User: How does this starting nanobody sit on its target, a HAD family hydrolase?

Target: MTVAVFFDVDDTLLDNYAAFKETLFALSSLASLSEEQMQKLYKNFRFYSEVIYKQYYETRFINNINARWQWVTKDLNMASDPLFLEELDDLYHKNQQKQKLSKGYIDLFSFLEKNKVYFGVLTNGLEKTQANKIKQLNLLNYMTPERIFISESLNDAKPNFSCFEKVEQALPKIIDSWIYVGDSFTNDIEPLLNSRWLPVWLNRFNEKVMQDGYIEVKENEEAVMTLRKLIHSENF

Nanobody: QLQLVESGGGLVQAGGSMRLSCAASGTDSVIPTGWHRQAPGKQRELVAKIQLGYIFYDDSVKGRFTISRDNTKNTVYLQMNSLKVEDTAVYYCAAVDRYISSGMYWGQGTQVTVSS

Folding the sequences together gives this model.
């Protein structure tokens, strides 16, 4: 049995939510927000981010990137003038750039290499943007460029199953067992439910879905332990 | 040629037990992974799945059904205990291909009828 494990980047290997929280906590008056309130704000922020980046992908023009913050400031009864939204976005980008690959994933990658498991990333986004994240996380210390798949470079994107097929076609045919780890049910999990891929959903925000047939984990440590168990199970 | 060879099924009283099996023959490229079922007038639904040592059960069958795999025979088994009338359905073996990434291979289906 020959195994491959592929990972999403955003909110899987790169903790964008931590960067989002740090950005809002810098506004001092927001230190009393509950985790539940913070998660709700972040879910809306991610939704509008995807809408705006989809427009950019289609037009190659970003007309109002800072608008993703409007819903956050509106829900918090804060100013929404363009300069303030720009400051928020700049601070978020700065905080995002501080994020590092967790020790748990670093140790996992060493474990995967030791056990001769193929691994890499499949991520939606623009080539330059995602390449910068890959460089920031030092992923090339652990995986070769041939195992890094960015949707713009593939001319294909999750949730289209064809993007997973392009990953398979680029790796050795001896691989017969495929695992994908991601945080988005719609993009990362749902397209894989009736395939040879075993989806692992990093459900940090306790979203509820009606579908079954995936592994659900709540945090990085649980994801790492689950993957170690899956690899050991195949070795026995 | 490739075949998914299903066995088991039939009529059983509520509270009874039954075992289904599904083997892939004629090739090593097709790997049985579990069962789906389709009750009259309903959509086919996942019942149990075994993949990379991970085992999934639908909530309605947890504690009553057990899936297992014999890799040497390329066969999966579904042991169904404490059967209920609502378990009545056609049970389809599901399989995937080692080399073709999308889609499922389906057995011809096995009728399981649970009488009260």
């Amino acid at each position: 049995m020959t195994v491959a494990v592929f990972f999403d980047v955003d909110d899987t290997l790169l903790d964008n939510y931590a960067a989002f929280k740090e950005t809002l906590f810098a506004l001092s008056s927001l230190a009393s927000l509950s985790e539940e309130q913070m998660q709700k704000l972040y879910k809306n922020f991610r939704f509008y981010s995807e809408v705006i980046y989809k427009q950019y992908y289609e037009t190659r023009f970003i007309n109002n990137i800072n608008a993703r913050w409007q819903w956050v400031t509106k829900d918090l009864n804060m100013a929404s003038d363009p300069l303030f939204l720009e400051e928020l976005d700049d601070l978020y980008h700065k905080n995002q750039q501080k994020q590092k690959l967790s020790k748990g994933y670093i140790d996992l990658f060493s474990f995967l290499e030791k056990n001769k498991v193929y691994f890499g990333v499949l991520t939606n986004g623009l080539e330059k943007t995602q390449a910068n994240k890959i460089k920031q996380l030092n992923l090339l210390n652990y995986m070769t460029p041939e195992r890094i798949f960015i949707s713009e470079s593939l001319n294909d994107a999750k949730p289209n199953f064809s993007c997973f097929e392009k990953v398979e076609q680029a790796l050795p045919k001896i691989i017969d067992s495929w695992i994908y780890v991601g945080d988005s049910f719609t993009n990362d999990i749902e397209p894989l439910l009736n395939s040879r891929w075993l989806p692992v959903w990093l459900n940090r925000f306790n979203e509820k879905v009606m579908q079954d047939g995936y592994i659900e984990v709540k945090e990085n440590e649980e994801a790492v332990m689950t993957l170690r168990k899956l690899i050991h199970s195949e070795n026995f | 040629q490739l075949q998914l060879v299903e066995s088991g099924g039939g009529l059983v009283q509520a509270g009874g037990s039954m075992r289904l099996s599904c083997a892939a023959s004629g090739t090593d490229s097709v790997i049985p992974t579990g069962w789906h079922r389709q009750a009259p007038g309903k959509q086919r639904e996942l019942v149990a799945k075994i993949q990379l040592g991970y085992i999934f059960y639908d909530d309605s069958v947890k504690g009553r059904f057990t899936i297992s795999r014999d890799n040497t025979k390329n066969t999966v088994y579904l042991q169904m205990n404490s059967l209920k009338v609502e378990d009545t359905a056609v049970y389809y073996c599901a399989a995937v291909d080692r080399y073709i990434s999308s889609g499922m291979y389906w057995g011809q289906g096995t009728q399981v009828t649970v009488s009260s």

Advisor: Every structure and binding outcome here is predicted, not measured. Numbering runs sequentially along each chain.

CDR2 lies against the target's strand residues S177, I179, L198 and I215 and the loop from D212 to Y214, with binder K49, Q51 and Y54 hydrogen bonding to target backbone. In CDR3, R98 forms a salt bridge with target D176, while S101 meets the target's helical residues F161, E165 and E168.

User: Can you tell me whether Q51I+M104D improves or worsens binding?

Advisor: Binder Q51 hydrogen bonds to target R196's backbone and rests on L198, while binder M104 touches target N194. The pair is predicted to worsen binding greatly, leaving no reliable pose. A lost hydrogen bond or the added charge could be responsible.

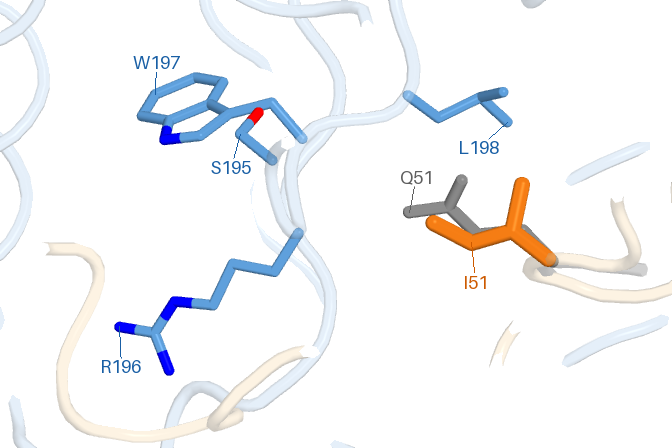
Q51I beside target S195 to L198, with the old side chain gray, the new one orange and target residues blue. Only one of the repeated predictions is pictured each time, with dashes for its possible hydrogen bonds; the description keeps to bonds found in a majority of the models.

User: Is binding better after G103K, or not?

Advisor: G103, in CDR3, only grazes target N194. Predicted binding is about unchanged, so the baseline stays. Binder S101 gains contact with target R196, but the lysine finds no lasting partner, which may be why it adds little.

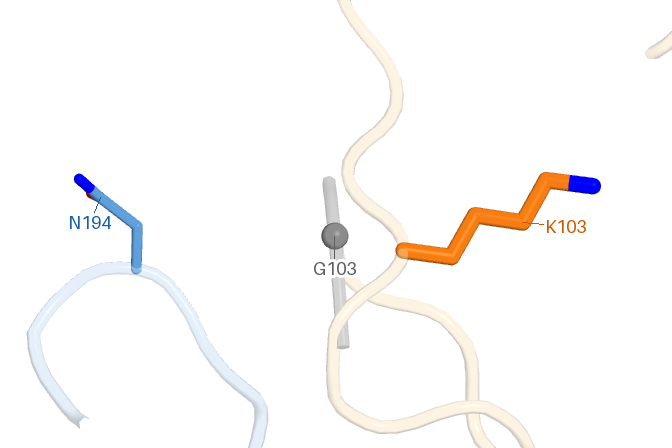
G103K beside target N194.

User: Evaluate Q51I alone: better binder, worse binder, or equivalent?

Advisor: This again replaces the glutamine that meets target R196 and L198. The prediction is a far worse binder with no dependable pose, so Q51I is damaging even without M104D. Isoleucine's side chain cannot hydrogen bond to the target backbone, a likely cause.

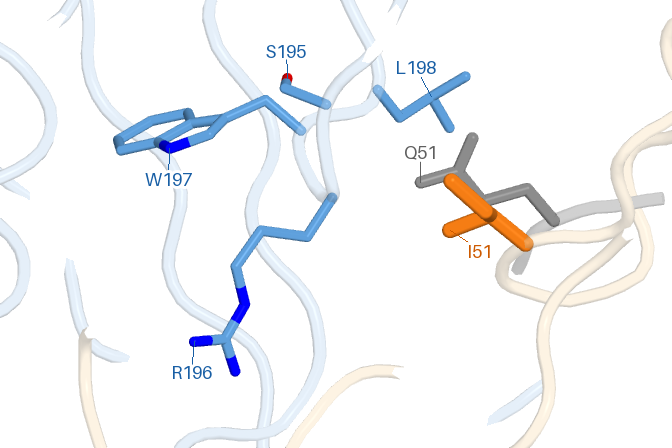
Q51I alone, with target S195 to L198.

User: Does Y54V+F56L improve or worsen binding?

Advisor: Binder Y54 touches target L198, Y214 and I215 and bonds to Y214's backbone; binder F56 lies against target D212 and G213. The pair improves predicted binding and becomes the baseline. V54 touches I215, L56 meets G213 and Y214, and binder Q51 gains hydrogen bonds to the backbone of target S195 and W197. Smaller nonpolar side chains may let CDR2 settle better, though neither edit can be credited alone.

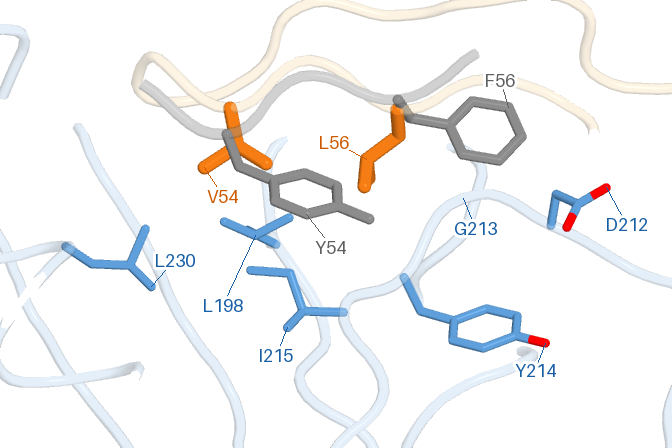
Y54V+F56L with target L198, D212 to I215, and L230.

User: Is binding better after K49L+D97E?

Advisor: Binder K49 leans on target G213 and bonds to its backbone, while binder D97 skims target R196. Predicted binding is much worse, and no convincing pose emerges. Losing the lysine's hydrogen bond is a plausible cause, but this step cannot separate the edits.

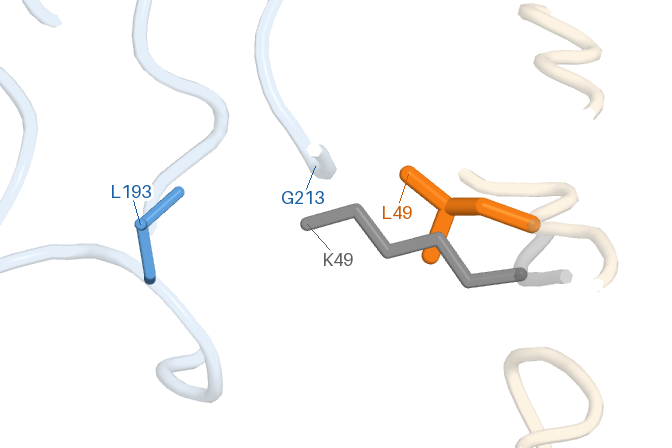
K49L with target L193 and G213.

User: Evaluate L52M: better, worse, or equivalent?

Advisor: L52, in CDR2, sits against target S177, I179 and L198. The edit gives a better predicted binder and joins the baseline. M52 keeps those contacts and adds target V3 and E234, while binder R98 regains packing against target D176. The longer, flexible methionine probably fills this largely hydrophobic patch more fully.

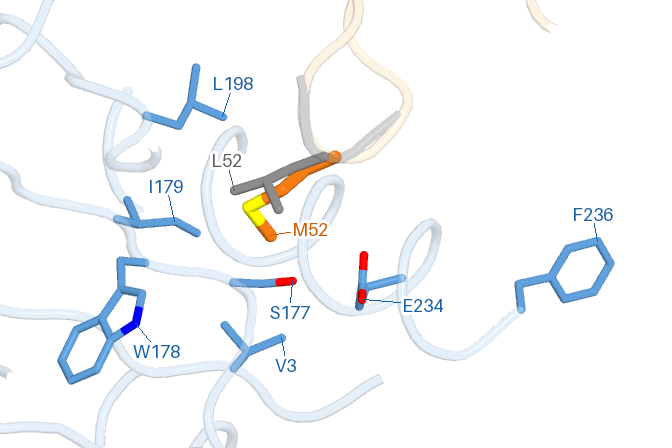
L52M among target V3, S177, I179, L198 and E234.

User: Can you tell me whether L56D+Y99F helps or hurts?

Advisor: Binder L56 contacts target G213 and Y214; binder Y99 brushes target K173, I174, D176 and R196. The pair hurts predicted binding badly, with no trustworthy pose. Aspartate might be repelled by nearby target D212, although the lost tyrosine hydroxyl could also matter.

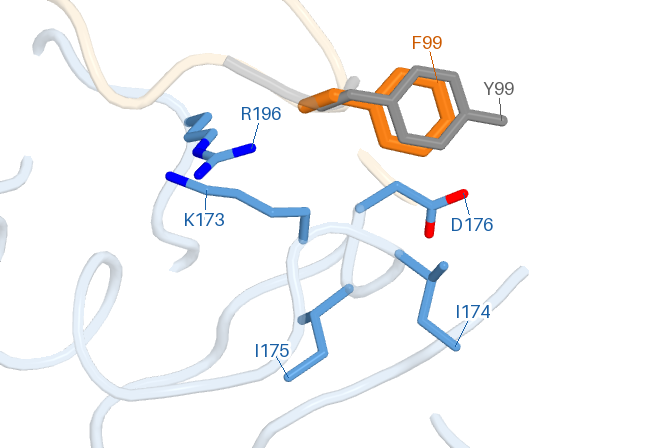
Y99F with target K173 to D176 and R196.

User: Is binding better after R98N, or not?

Advisor: Binder R98 packs against target D176, forms a salt bridge with it, and bonds through its own backbone to target R196. Predicted binding is essentially unchanged, so R98 stays. Asparagine keeps the packing and backbone bond, suggesting the salt bridge contributes little.

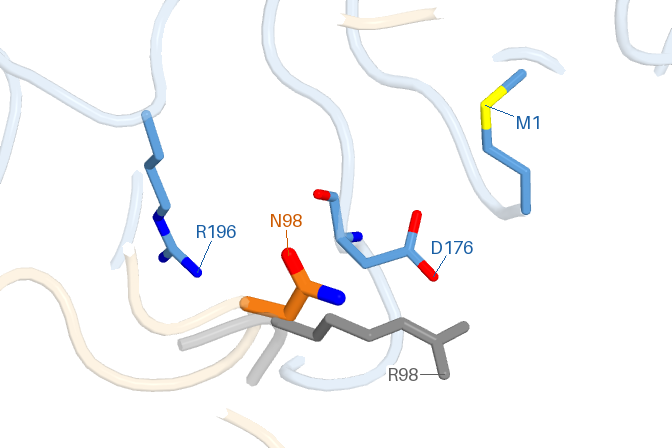
R98N with target M1, D176 and R196.

User: Evaluate L56H: better binder, worse binder, or equivalent?

Advisor: The leucine rests on target G213 and Y214. Histidine gives a far worse predicted binder. It keeps both contacts and bonds to Y214's backbone, and binder K49 gains a bond to target L193's backbone, while binder D59 loses one to target D212. These contacts don't readily explain the drop; the position may prefer a nonpolar side chain.

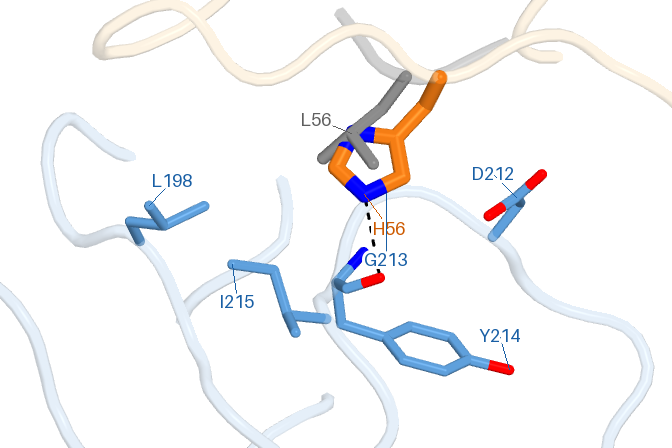
L56H with target L198 and D212 to I215.

User: Does R98Q improve or worsen binding?

Advisor: This replaces the same arginine, beside target D176 and R196. It looks neutral in the predictions, and the baseline holds. Like asparagine, glutamine retains the packing and backbone bond, so the charge again seems dispensable.

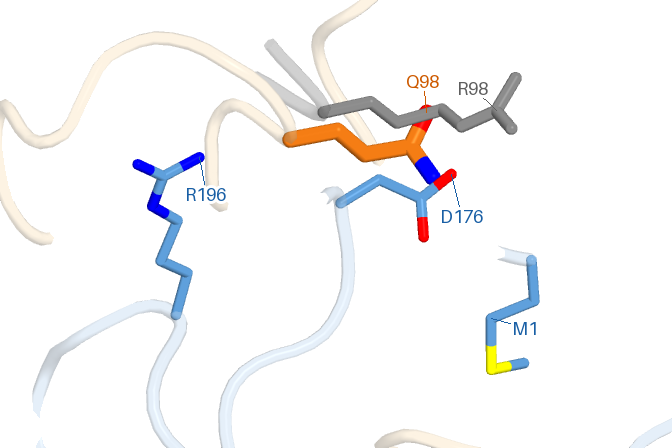
R98Q with target M1, D176 and R196.

User: Is binding better after D58L+D97L?

Advisor: Binder D58 sits near the similarly charged target D212, and binder D97 now bonds through its backbone to target R196. Predicted binding is about the same, so neither edit is kept. The leucines only graze those partners. Binder V54 gains contact with target L198, but binder K49 loses its packing on G213 and binder D59 its bond to D212. These losses may offset any relief from repulsion.

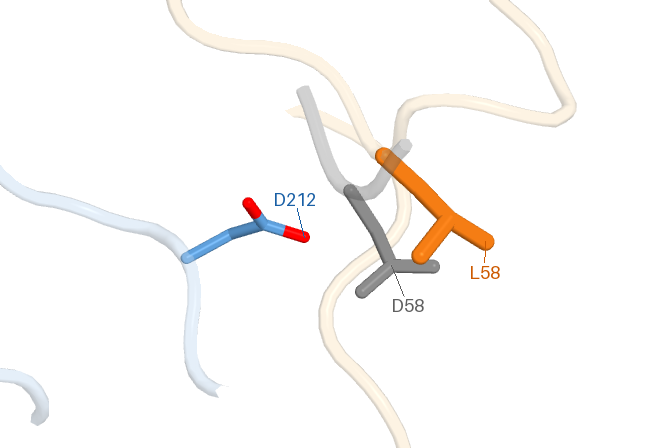
D58L beside target D212.

User: Evaluate I55P+I100S: better, worse, or equivalent?

Advisor: I55, in CDR2, has no persistent target contact, and I100, in CDR3, just brushes target R196. The result is a better predicted binder and the new baseline. P55 and S100 make no additional contacts. Binder K49 gains a bond to target L193's backbone, while binder Q51 loses its bond to R196. The benefit may come indirectly through loop shape, from either edit or both.

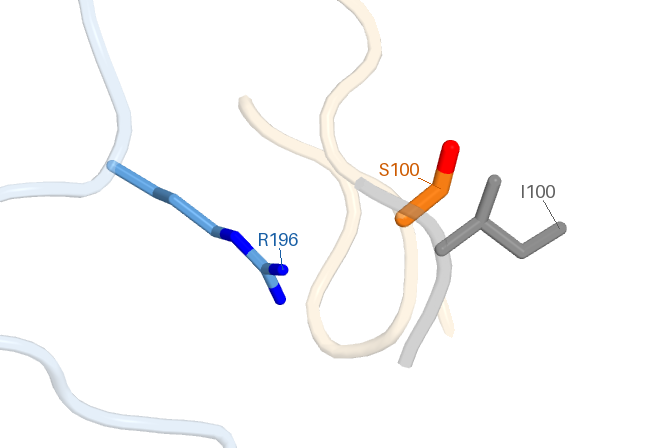
I100S beside target R196.

User: Can you tell me whether Q51Y improves or worsens binding?

Advisor: Binder Q51 now bonds to the backbone of target S195 and W197 and touches L198. Tyrosine sharply worsens predicted binding. It bonds instead to the backbone of target D176 and R196 and lies against R196. Its bulky ring probably cannot reproduce glutamine's hydrogen-bond geometry.

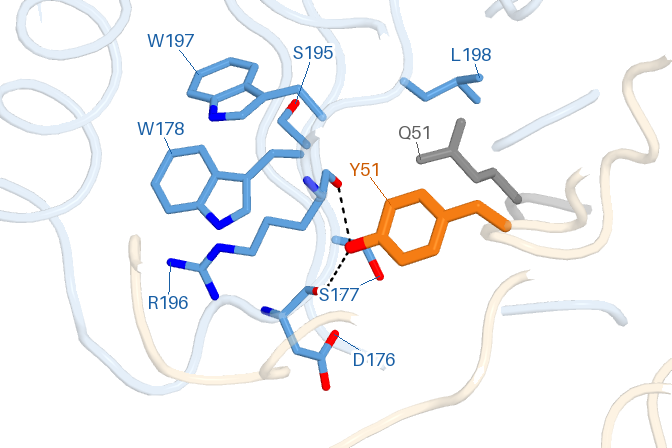
Q51Y with target D176 to W178 and S195 to L198.

User: Is binding better after Q51V+S101A, or not?

Advisor: Binder Q51 has those same partners, and binder S101 touches target E165. Predicted binding is much worse. V51 keeps L198 but loses the hydrogen bonds, A101 touches target F161 instead, and binder R98 loses packing against target D176. That fits a need for glutamine, though S101A may contribute.

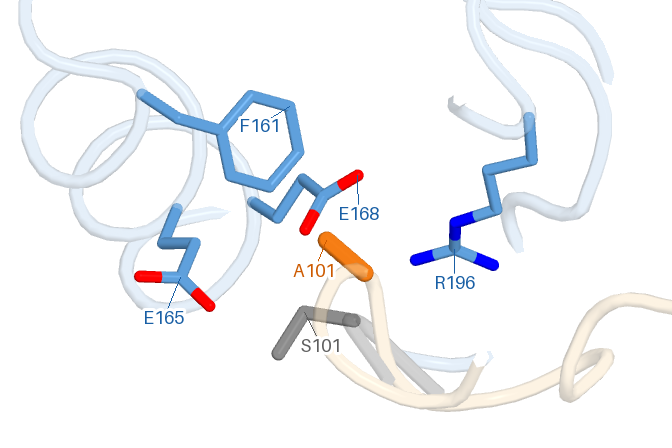
S101A with target F161, E165, E168 and R196.

User: Which design comes out best, and what does this target want?

Advisor: The best carries L52M+Y54V+I55P+F56L+I100S. It has a confidently modelled interface and is predicted to bind far better than the start.

Its sequence: QLQLVESGGGLVQAGGSMRLSCAASGTDSVIPTGWHRQAPGKQRELVAKIQMGVPLYDDSVKGRFTISRDNTKNTVYLQMNSLKVEDTAVYYCAAVDRYSSSGMYWGQGTQVTVSS

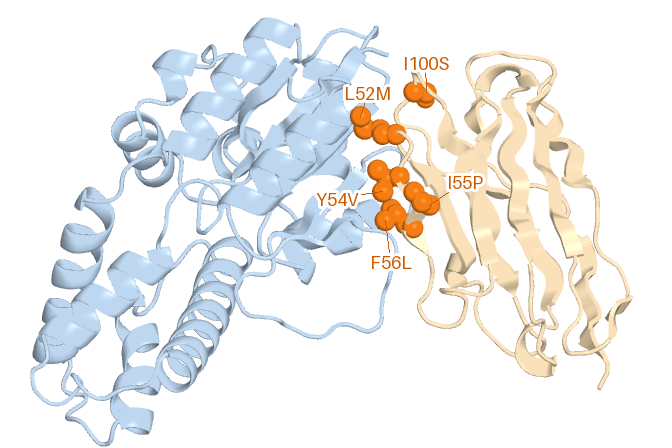
The final complex, with the target pale blue, the binder pale orange and changed side chains as orange spheres.

The predictions favor a CDR2 that combines hydrogen bonds to target backbone with nonpolar packing. Binder Q51 bonds to target S195 and W197, and binder K49 to target L193 and G213, though the lysine's importance rests on a paired edit. Methionine at binder position 52 suits the target's V3, I179 and L198 patch. Valine and leucine at binder positions 54 and 56 together suit target G213 to I215, and binder P55 and S100 are also favored as a pair.

CDR3 appears more tolerant: arginine, asparagine and glutamine at position 98 all maintain contact with target D176 and R196. The predictions argue against branched nonpolar or aromatic replacements for binder Q51, against histidine and possibly aspartate at position 56, and against assuming that a new hydrogen bond means tighter binding.